Engineer: The site on this CBS domain-containing protein from Myxococcales mixes exposed hydrophobic side chains with charged ones. How does a nanobody cover the greasy parts while accommodating the charges?

The target sequence is: MDATRVATVMTPFPYHVDAREDLRTAHGMMEQHDIRHLPVMRDGELAGIVSQRELEVAMSLMGERDPELRLPVWAICRRDPRKVELDASIVEVAEMMANEHIGSVLVTRKGKLAGIITTVDICRAFAELLRGNSPPDVVA

The starting nanobody is: QVQLQESGGGLVQAGGSLRLSCVASGRNIEKNLHVWFRQAPGKERKFVAAIKVGETVYAESVKGRFTISRDNAKNTVHLQMNSLKPEDTAVYYCHSYDTELVPNYWGKGTQVTVSS

Here is the predicted structure of the unmutated complex.
């Protein structure tokens, strides 16, 4: 596998949430698994993405203590998430994340969700790259 | 800039019906999340119902009695309120969030009073 491809860096088979799921349940999943982004699925298809920040902002604005607040994830999720195909370049994704100020990009294979690549994934890959980039032995 | 105007409130007997309207002017809000909230005197604002592109969700206390809908041609959101109870007495506010949850818009509210 080409080491510069997103497949080598991404988190495969990410946790995800159904679009009809309650905001609080999605937020709880994020806290339980120490994740900050959830792909949103509907009827087995990728429908969007939601971040922990977006959930917290929405809950704060709409009355977090209100027991009647029953907003599903589809109400606040982004319907046009940034995504790349499995064979995309890590460089392209890293530049996209930096330029657009986003913390994750979804990875698809033939249009189906295959993974997620986060800033943490990029940082981990960079550390491994630096560790593996020790100077080669010089042949005298 | 979006401006919202609620209307359709009034005094009604318990068991009666009212239809609230929220008319938006300025920008097209077809893809926005629209939310009705209500606030009784001295109480915190409470969620009532929401609609986005045809998907709807309701507070449990109003489910089966209230129906939220949208007329895109008139850039208007409606709340049909049936089987009204004294507990439904409140000022009802229309609220609109764009697709990025930045910024949001509020109307001035319309009073609904349900007498016993």
């Amino acid at each position: 596998m080409d080491a510069t491809r997103v497949a080598t860096v991404m988190t495969p088979f990410p946790y995800h949430v159904d679009a009809r799921e309650d905001l609080r349940t999605a937020h709880g999943m994020m806290e339980q698994h120490d994740i900050r982004h959830l792909p949103v699925m509907r009827d087995g298809e990728l429908a969007g993405i939601v971040s922990q920040r977006e959930l917290e902002v929405a809950m704060s604005l709409m009355g977090e203590r209100d027991p009647e607040l029953r907003l599903p994830v589809w109400a606040i999720c982004r319907r046009d998430p940034r995504k790349v195909e499995l064979d995309a370049s890590i460089v392209e994704v890293a530049e996209m994340m930096a330029n657009e100020h986003i913390g994750s990009v979804l990875v698809t294979r033939k249009g189906k969700l295959a993974g997620i690549i986060t800033t943490v994934d990029i940082c981990r890959a960079f550390a491994e790259l630096l560790r593996g980039n020790s100077p080669p032995d010089v042949v005298a | 800039q979006v401006q919202l105007q609620e209307s359709g409130g009034g005094l009604v007997q318990a068991g009666g019906s009212l239809r609230l309207s929220c008319v938006a002017s300025g920008r097209n809000i077809e893809k926005n999340l629209h939310v009705w909230f209500r606030q009784a005197p001295g109480k915190e604002r409470k969620f009532v119902a929401a609609i986005k592109v045809g998907e709807t969700v309701y507070a449990e206390s109003v489910k089966g009695r209230f129906t939220i809908s949208r007329d895109n041609a008139k850039n208007t959101v409606h709340l049909q309120m049936n089987s009204l109870k004294p507990e439904d007495t409140a000022v009802y506010y229309c609220h609109s969030y764009d697709t990025e949850l930045v910024p949001n818009y509020w109307g001035k509210g319309t009073q609904v009073t349900v007498s016993s």

Analyst: Every structure and binding outcome here is computed, not measured. Numbering is sequential along each chain, with no antibody scheme. Initially, the binder's Leu33, Phe37 and Tyr97 rest against the target's Met62, and its Phe47 against Leu69 and Leu71. CDR2 lies along the target's Trp74, near Arg42 and Arg79.

Engineer: What happens with K52R in CDR2 and V102L in CDR3?

Analyst: Predicted affinity is higher, and both swaps carry forward. The binder's Lys52 hydrogen-bonds to the backbone of target Ala75. Arg52 also reaches the backbone of Trp74 and Cys77 and lies against Arg79, despite their like charges. Its branched guanidinium group plausibly suits these backbone carbonyls. Position 102 makes no lasting contact either way, but the swaps' effects aren't separated.

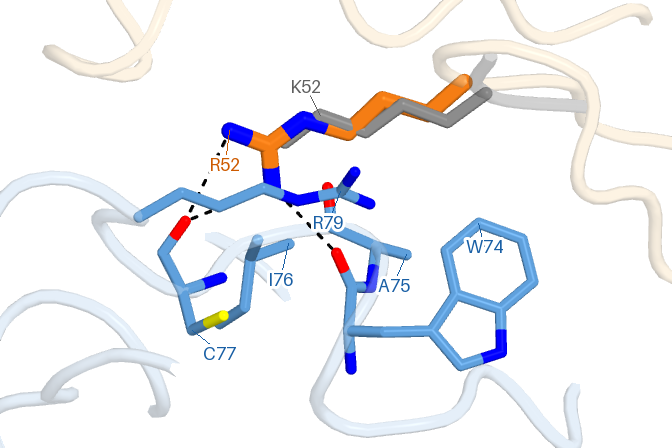
K52R beside target Trp74, Ala75, Cys77 and Arg79, with the old side chain gray, the new one orange and target residues blue. Only one of the repeated predictions is pictured each time, with dashes for its possible hydrogen bonds; the discussion ignores those that don't recur across predictions.

Engineer: And V53Y, next door?

Analyst: It scores level with the best design so far and isn't kept. Val53 only grazes the target's Arg79. Tyrosine packs against it, but the binder's Arg52 stops doing so, perhaps an even trade.

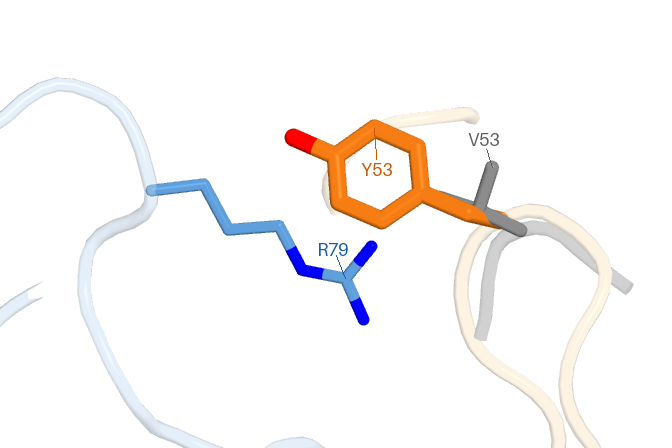
V53Y with target Arg79.

Engineer: How about E55W in CDR2 with T99E in CDR3?

Analyst: This mutant is a far poorer predicted binder. Glu55 forms salt bridges with the target's Arg42 and Arg79 and leans on Trp74, while Thr99 brushes target Glu54 and Arg78. The mutant has no reliable placement. Tryptophan cannot form those salt bridges, a likely cost, though T99E may contribute.

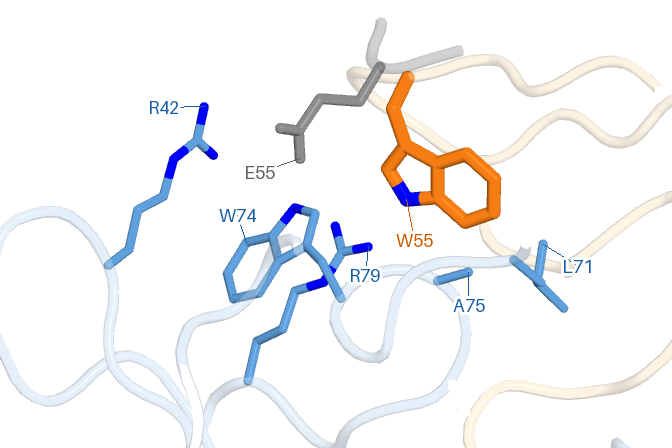
E55W among target Arg42, Trp74 and Arg79.

Engineer: What does R52L do alone?

Analyst: Predicted affinity is much lower, and no convincing binding arrangement emerges. Leucine's side chain cannot donate Arg52's hydrogen bonds to the target backbone, which suggests hydrophobic bulk is no substitute for them.

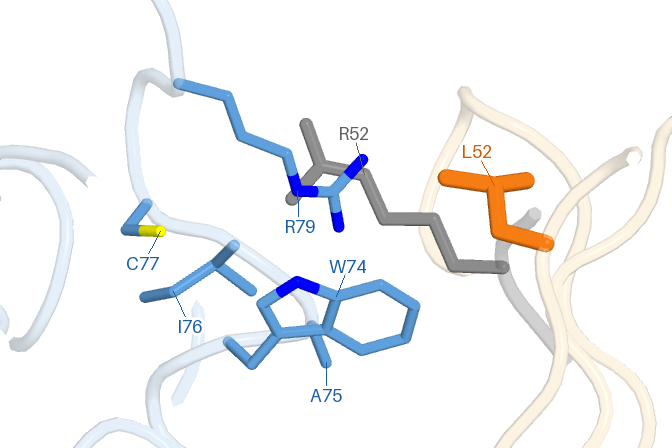
R52L beside the target stretch from Trp74 to Arg79.

Engineer: What about T56I, also in CDR2?

Analyst: It scores far below the best design so far. Both threonine and isoleucine merely skim the target's Trp74, so the contacts don't explain the drop.

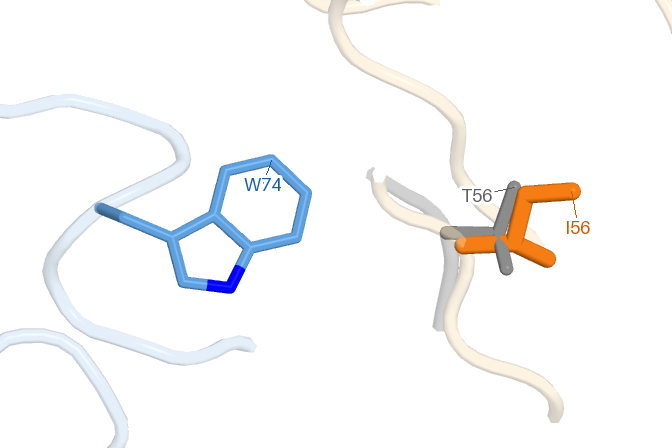
T56I with target Trp74.

Engineer: Suppose E55Y is paired with Y97T in CDR3?

Analyst: That gives a much poorer predicted binder, with no dependable pose. The swaps remove both the charge facing the target's Arg42 and Arg79 and the ring covering its Leu61 and Met62. Either loss could be responsible.

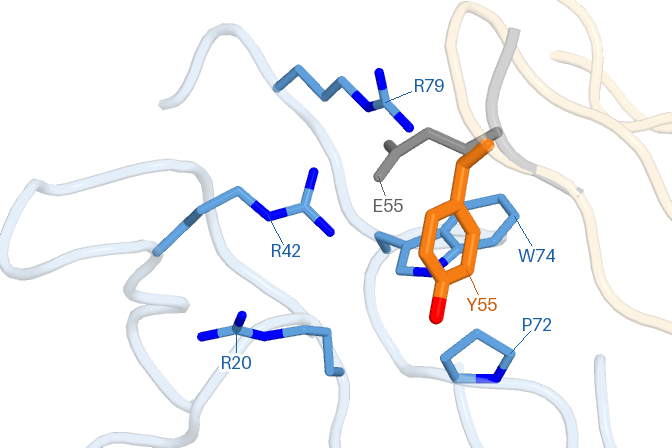
E55Y laid onto the earlier design's pose, with target Arg42, Trp74 and Arg79.

Engineer: And R52K with L101Y in CDR3?

Analyst: The pair scores well below the best design so far. Lysine still packs against target Trp74 and Ala75, but its hydrogen bonding shrinks to Ala75. Neither leucine nor tyrosine at 101 holds a steady contact here. Positive charge alone may be insufficient at 52, although the tyrosine could also hurt.

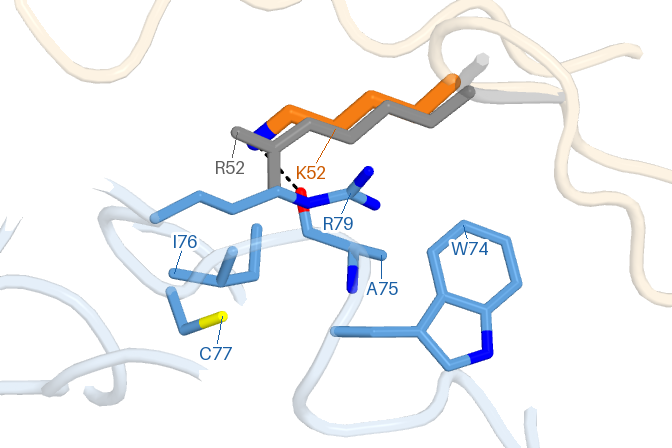
R52K near target Trp74, Ala75, Cys77 and Arg79.

Engineer: How does V53E fare?

Analyst: Predicted affinity is higher, making this the best design so far. Like valine, Glu53 scarcely meets the target's Arg79, while elsewhere the binder's Leu101 gains packing on target Val57. A negative charge might ease the proximity of binder Arg52 and target Arg79, but that is inference.

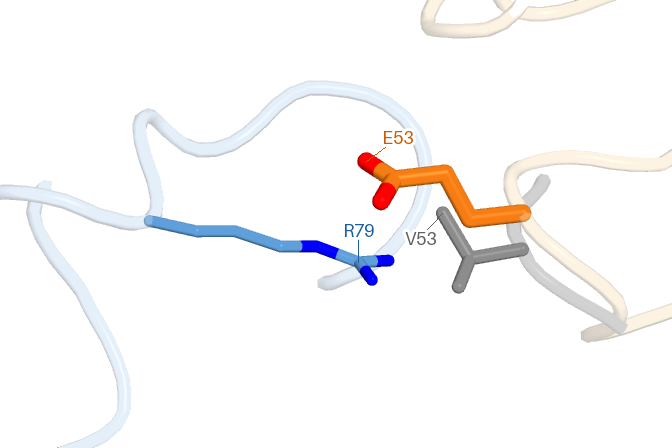
V53E with target Arg79.

Engineer: What if R52I accompanies the reversal E53V?

Analyst: Predicted affinity is far lower, and the nanobody's position becomes uncertain. Isoleucine cannot reproduce Arg52's bonds to the target backbone, and valine undoes the previous gain. Both probably matter.

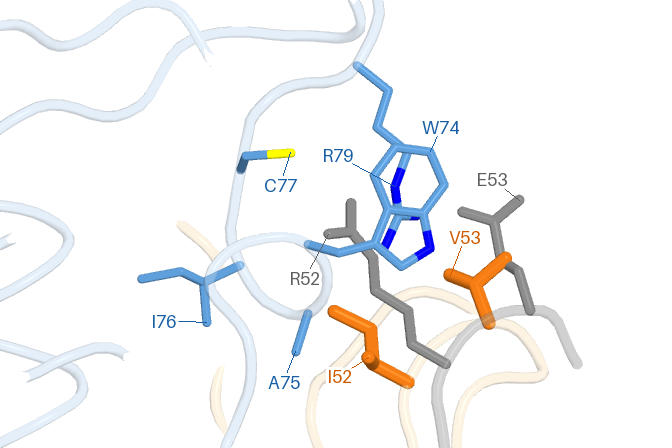
R52I and E53V beside target Trp74, Ala75, Cys77 and Arg79.

Engineer: And R52N with L101Y?

Analyst: This one scores far below the best design so far, without a trustworthy pose. Asparagine can donate hydrogen bonds, but is uncharged and probably too short to span the target backbone as arginine does. Leu101 now packs against target Glu54, Val57 and Ala58, so replacing it may also contribute.

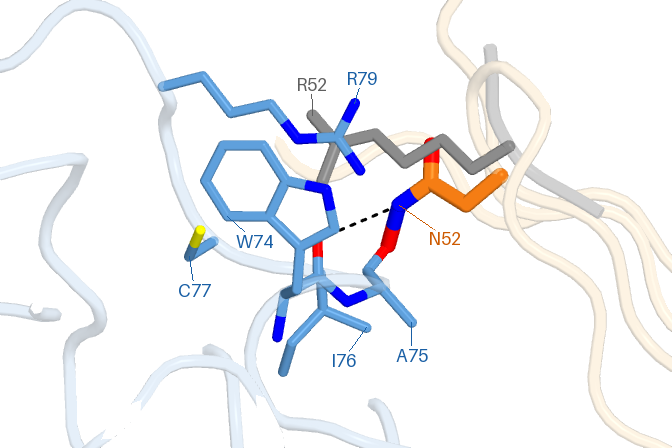
R52N near target Trp74, Ala75 and Cys77.

Engineer: What comes of L101R and N104G, both in CDR3?

Analyst: The mutant is a better predicted binder, and both swaps are kept. Arg101 gives up leucine's packing, and position 104 has no persistent contact before or after. The pose shifts, however. Binder Phe37 gains target Leu61, Phe47 gains Met62, and binder Val57 gains Leu71. Meanwhile, binder Phe47, Ala59 and Glu60 lose contacts with the target's Asp66 and Glu68. Closer hydrophobic packing may outweigh those losses, but neither swap can be credited alone.

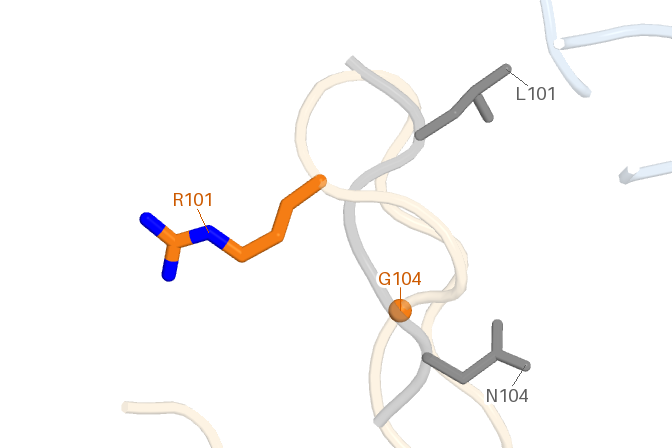
L101R and N104G, with the old binder laid onto the new pose and no target residue close enough to draw.

Engineer: What about V57T in the binder's CDR2?

Analyst: Predicted affinity is lower. Valine sits against target Leu71 and Pro72, whereas threonine touches Pro72 and Trp74. Binder Phe47 regains a backbone hydrogen bond to target Asp66, but the new phenylalanine packing on Leu61 and Met62 disappears. Trading a methyl for a hydroxyl seems to unsettle this hydrophobic fit.

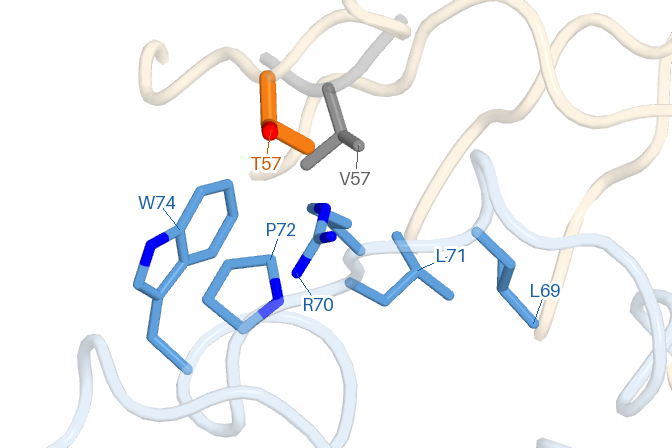
V57T among target Leu71, Pro72 and Trp74.

Engineer: And E53D together with T99V?

Analyst: Predicted affinity is essentially unchanged, so neither is adopted. In the current pose, Glu53 forms a salt bridge with target Arg79, and aspartate preserves it. Val99 retains threonine's packing on target Ile76 and adds Arg78, while binder Glu55 loses its bridge to Arg79. These changes may offset each other.

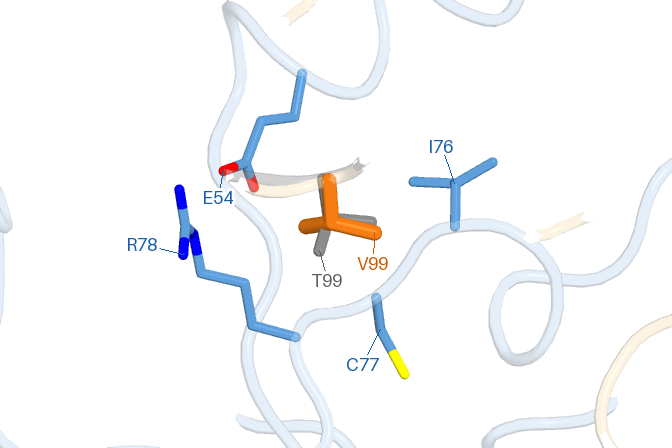
T99V with target Ile76 and Arg78.

Engineer: How does R52I do alongside H95Y in CDR3?

Analyst: It is a far poorer predicted binder, and no credible complex results. His95 rests on target Leu61, but tyrosine's effect there is unknown. Losing Arg52's hydrogen bonds could suffice, judging from R52L.

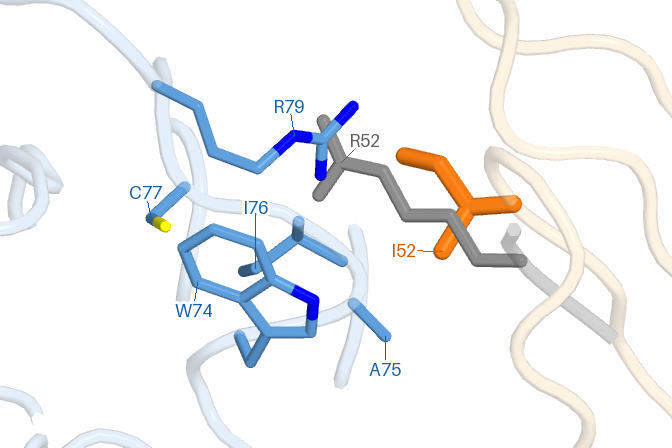
R52I beside target Trp74, Ala75, Cys77 and Arg79.

Engineer: And V57T combined with G104D?

Analyst: It scores below the best design so far. Thr57 hydrogen-bonds to the backbone of target Arg70 but again leaves Leu71, and Asp104, unlike glycine, grazes target Leu61. Contacts with target Asp66 and Glu68 return, while the phenylalanine packing on Leu61 and Met62 goes, as does binder Glu44's salt bridge with target Arg65. The added hydrogen bonds apparently don't compensate.

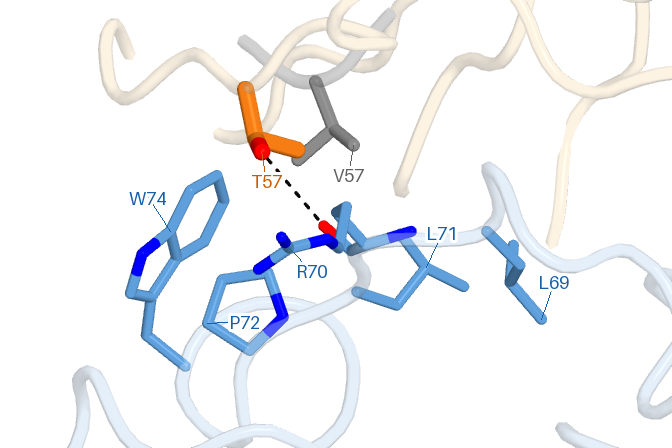
V57T with target Arg70, Leu71, Pro72 and Trp74.

Engineer: Which design comes out best overall?

Analyst: The one carrying K52R, V53E, L101R, V102L and N104G. Its predicted affinity is far higher than the start's, and its interface is confidently modelled.

Its sequence is: QVQLQESGGGLVQAGGSLRLSCVASGRNIEKNLHVWFRQAPGKERKFVAAIREGETVYAESVKGRFTISRDNAKNTVHLQMNSLKPEDTAVYYCHSYDTERLPGYWGKGTQVTVSS

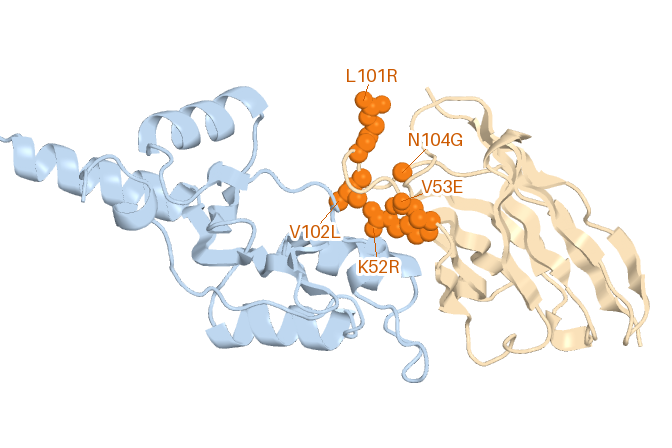
The final complex, with the target pale blue, the binder pale orange and side chains that differ from the start as orange spheres.

Engineer: So what does this target want from a binder?

Analyst: The predictions favor arginine at binder position 52, bonding to the backbone of target Trp74, Ala75 and Cys77, with an acid at 53 and glutamate at 55 facing the target's Arg79 and Arg42. They also favor hydrophobic cover: binder Leu33, Phe37, Phe47 and Tyr97 over the target surface around Leu61 and Met62, and binder Val57 against Leu71 and Pro72. Arg101 and Gly104 help as a pair, apparently indirectly.

They disfavor leucine at 52, isoleucine at 56 and threonine at 57. Other replacements of Arg52, and aromatics at 55, also fare badly in prediction, though always alongside another swap. Extra hydrogen bonds appear not to be worth disturbing the hydrophobic packing.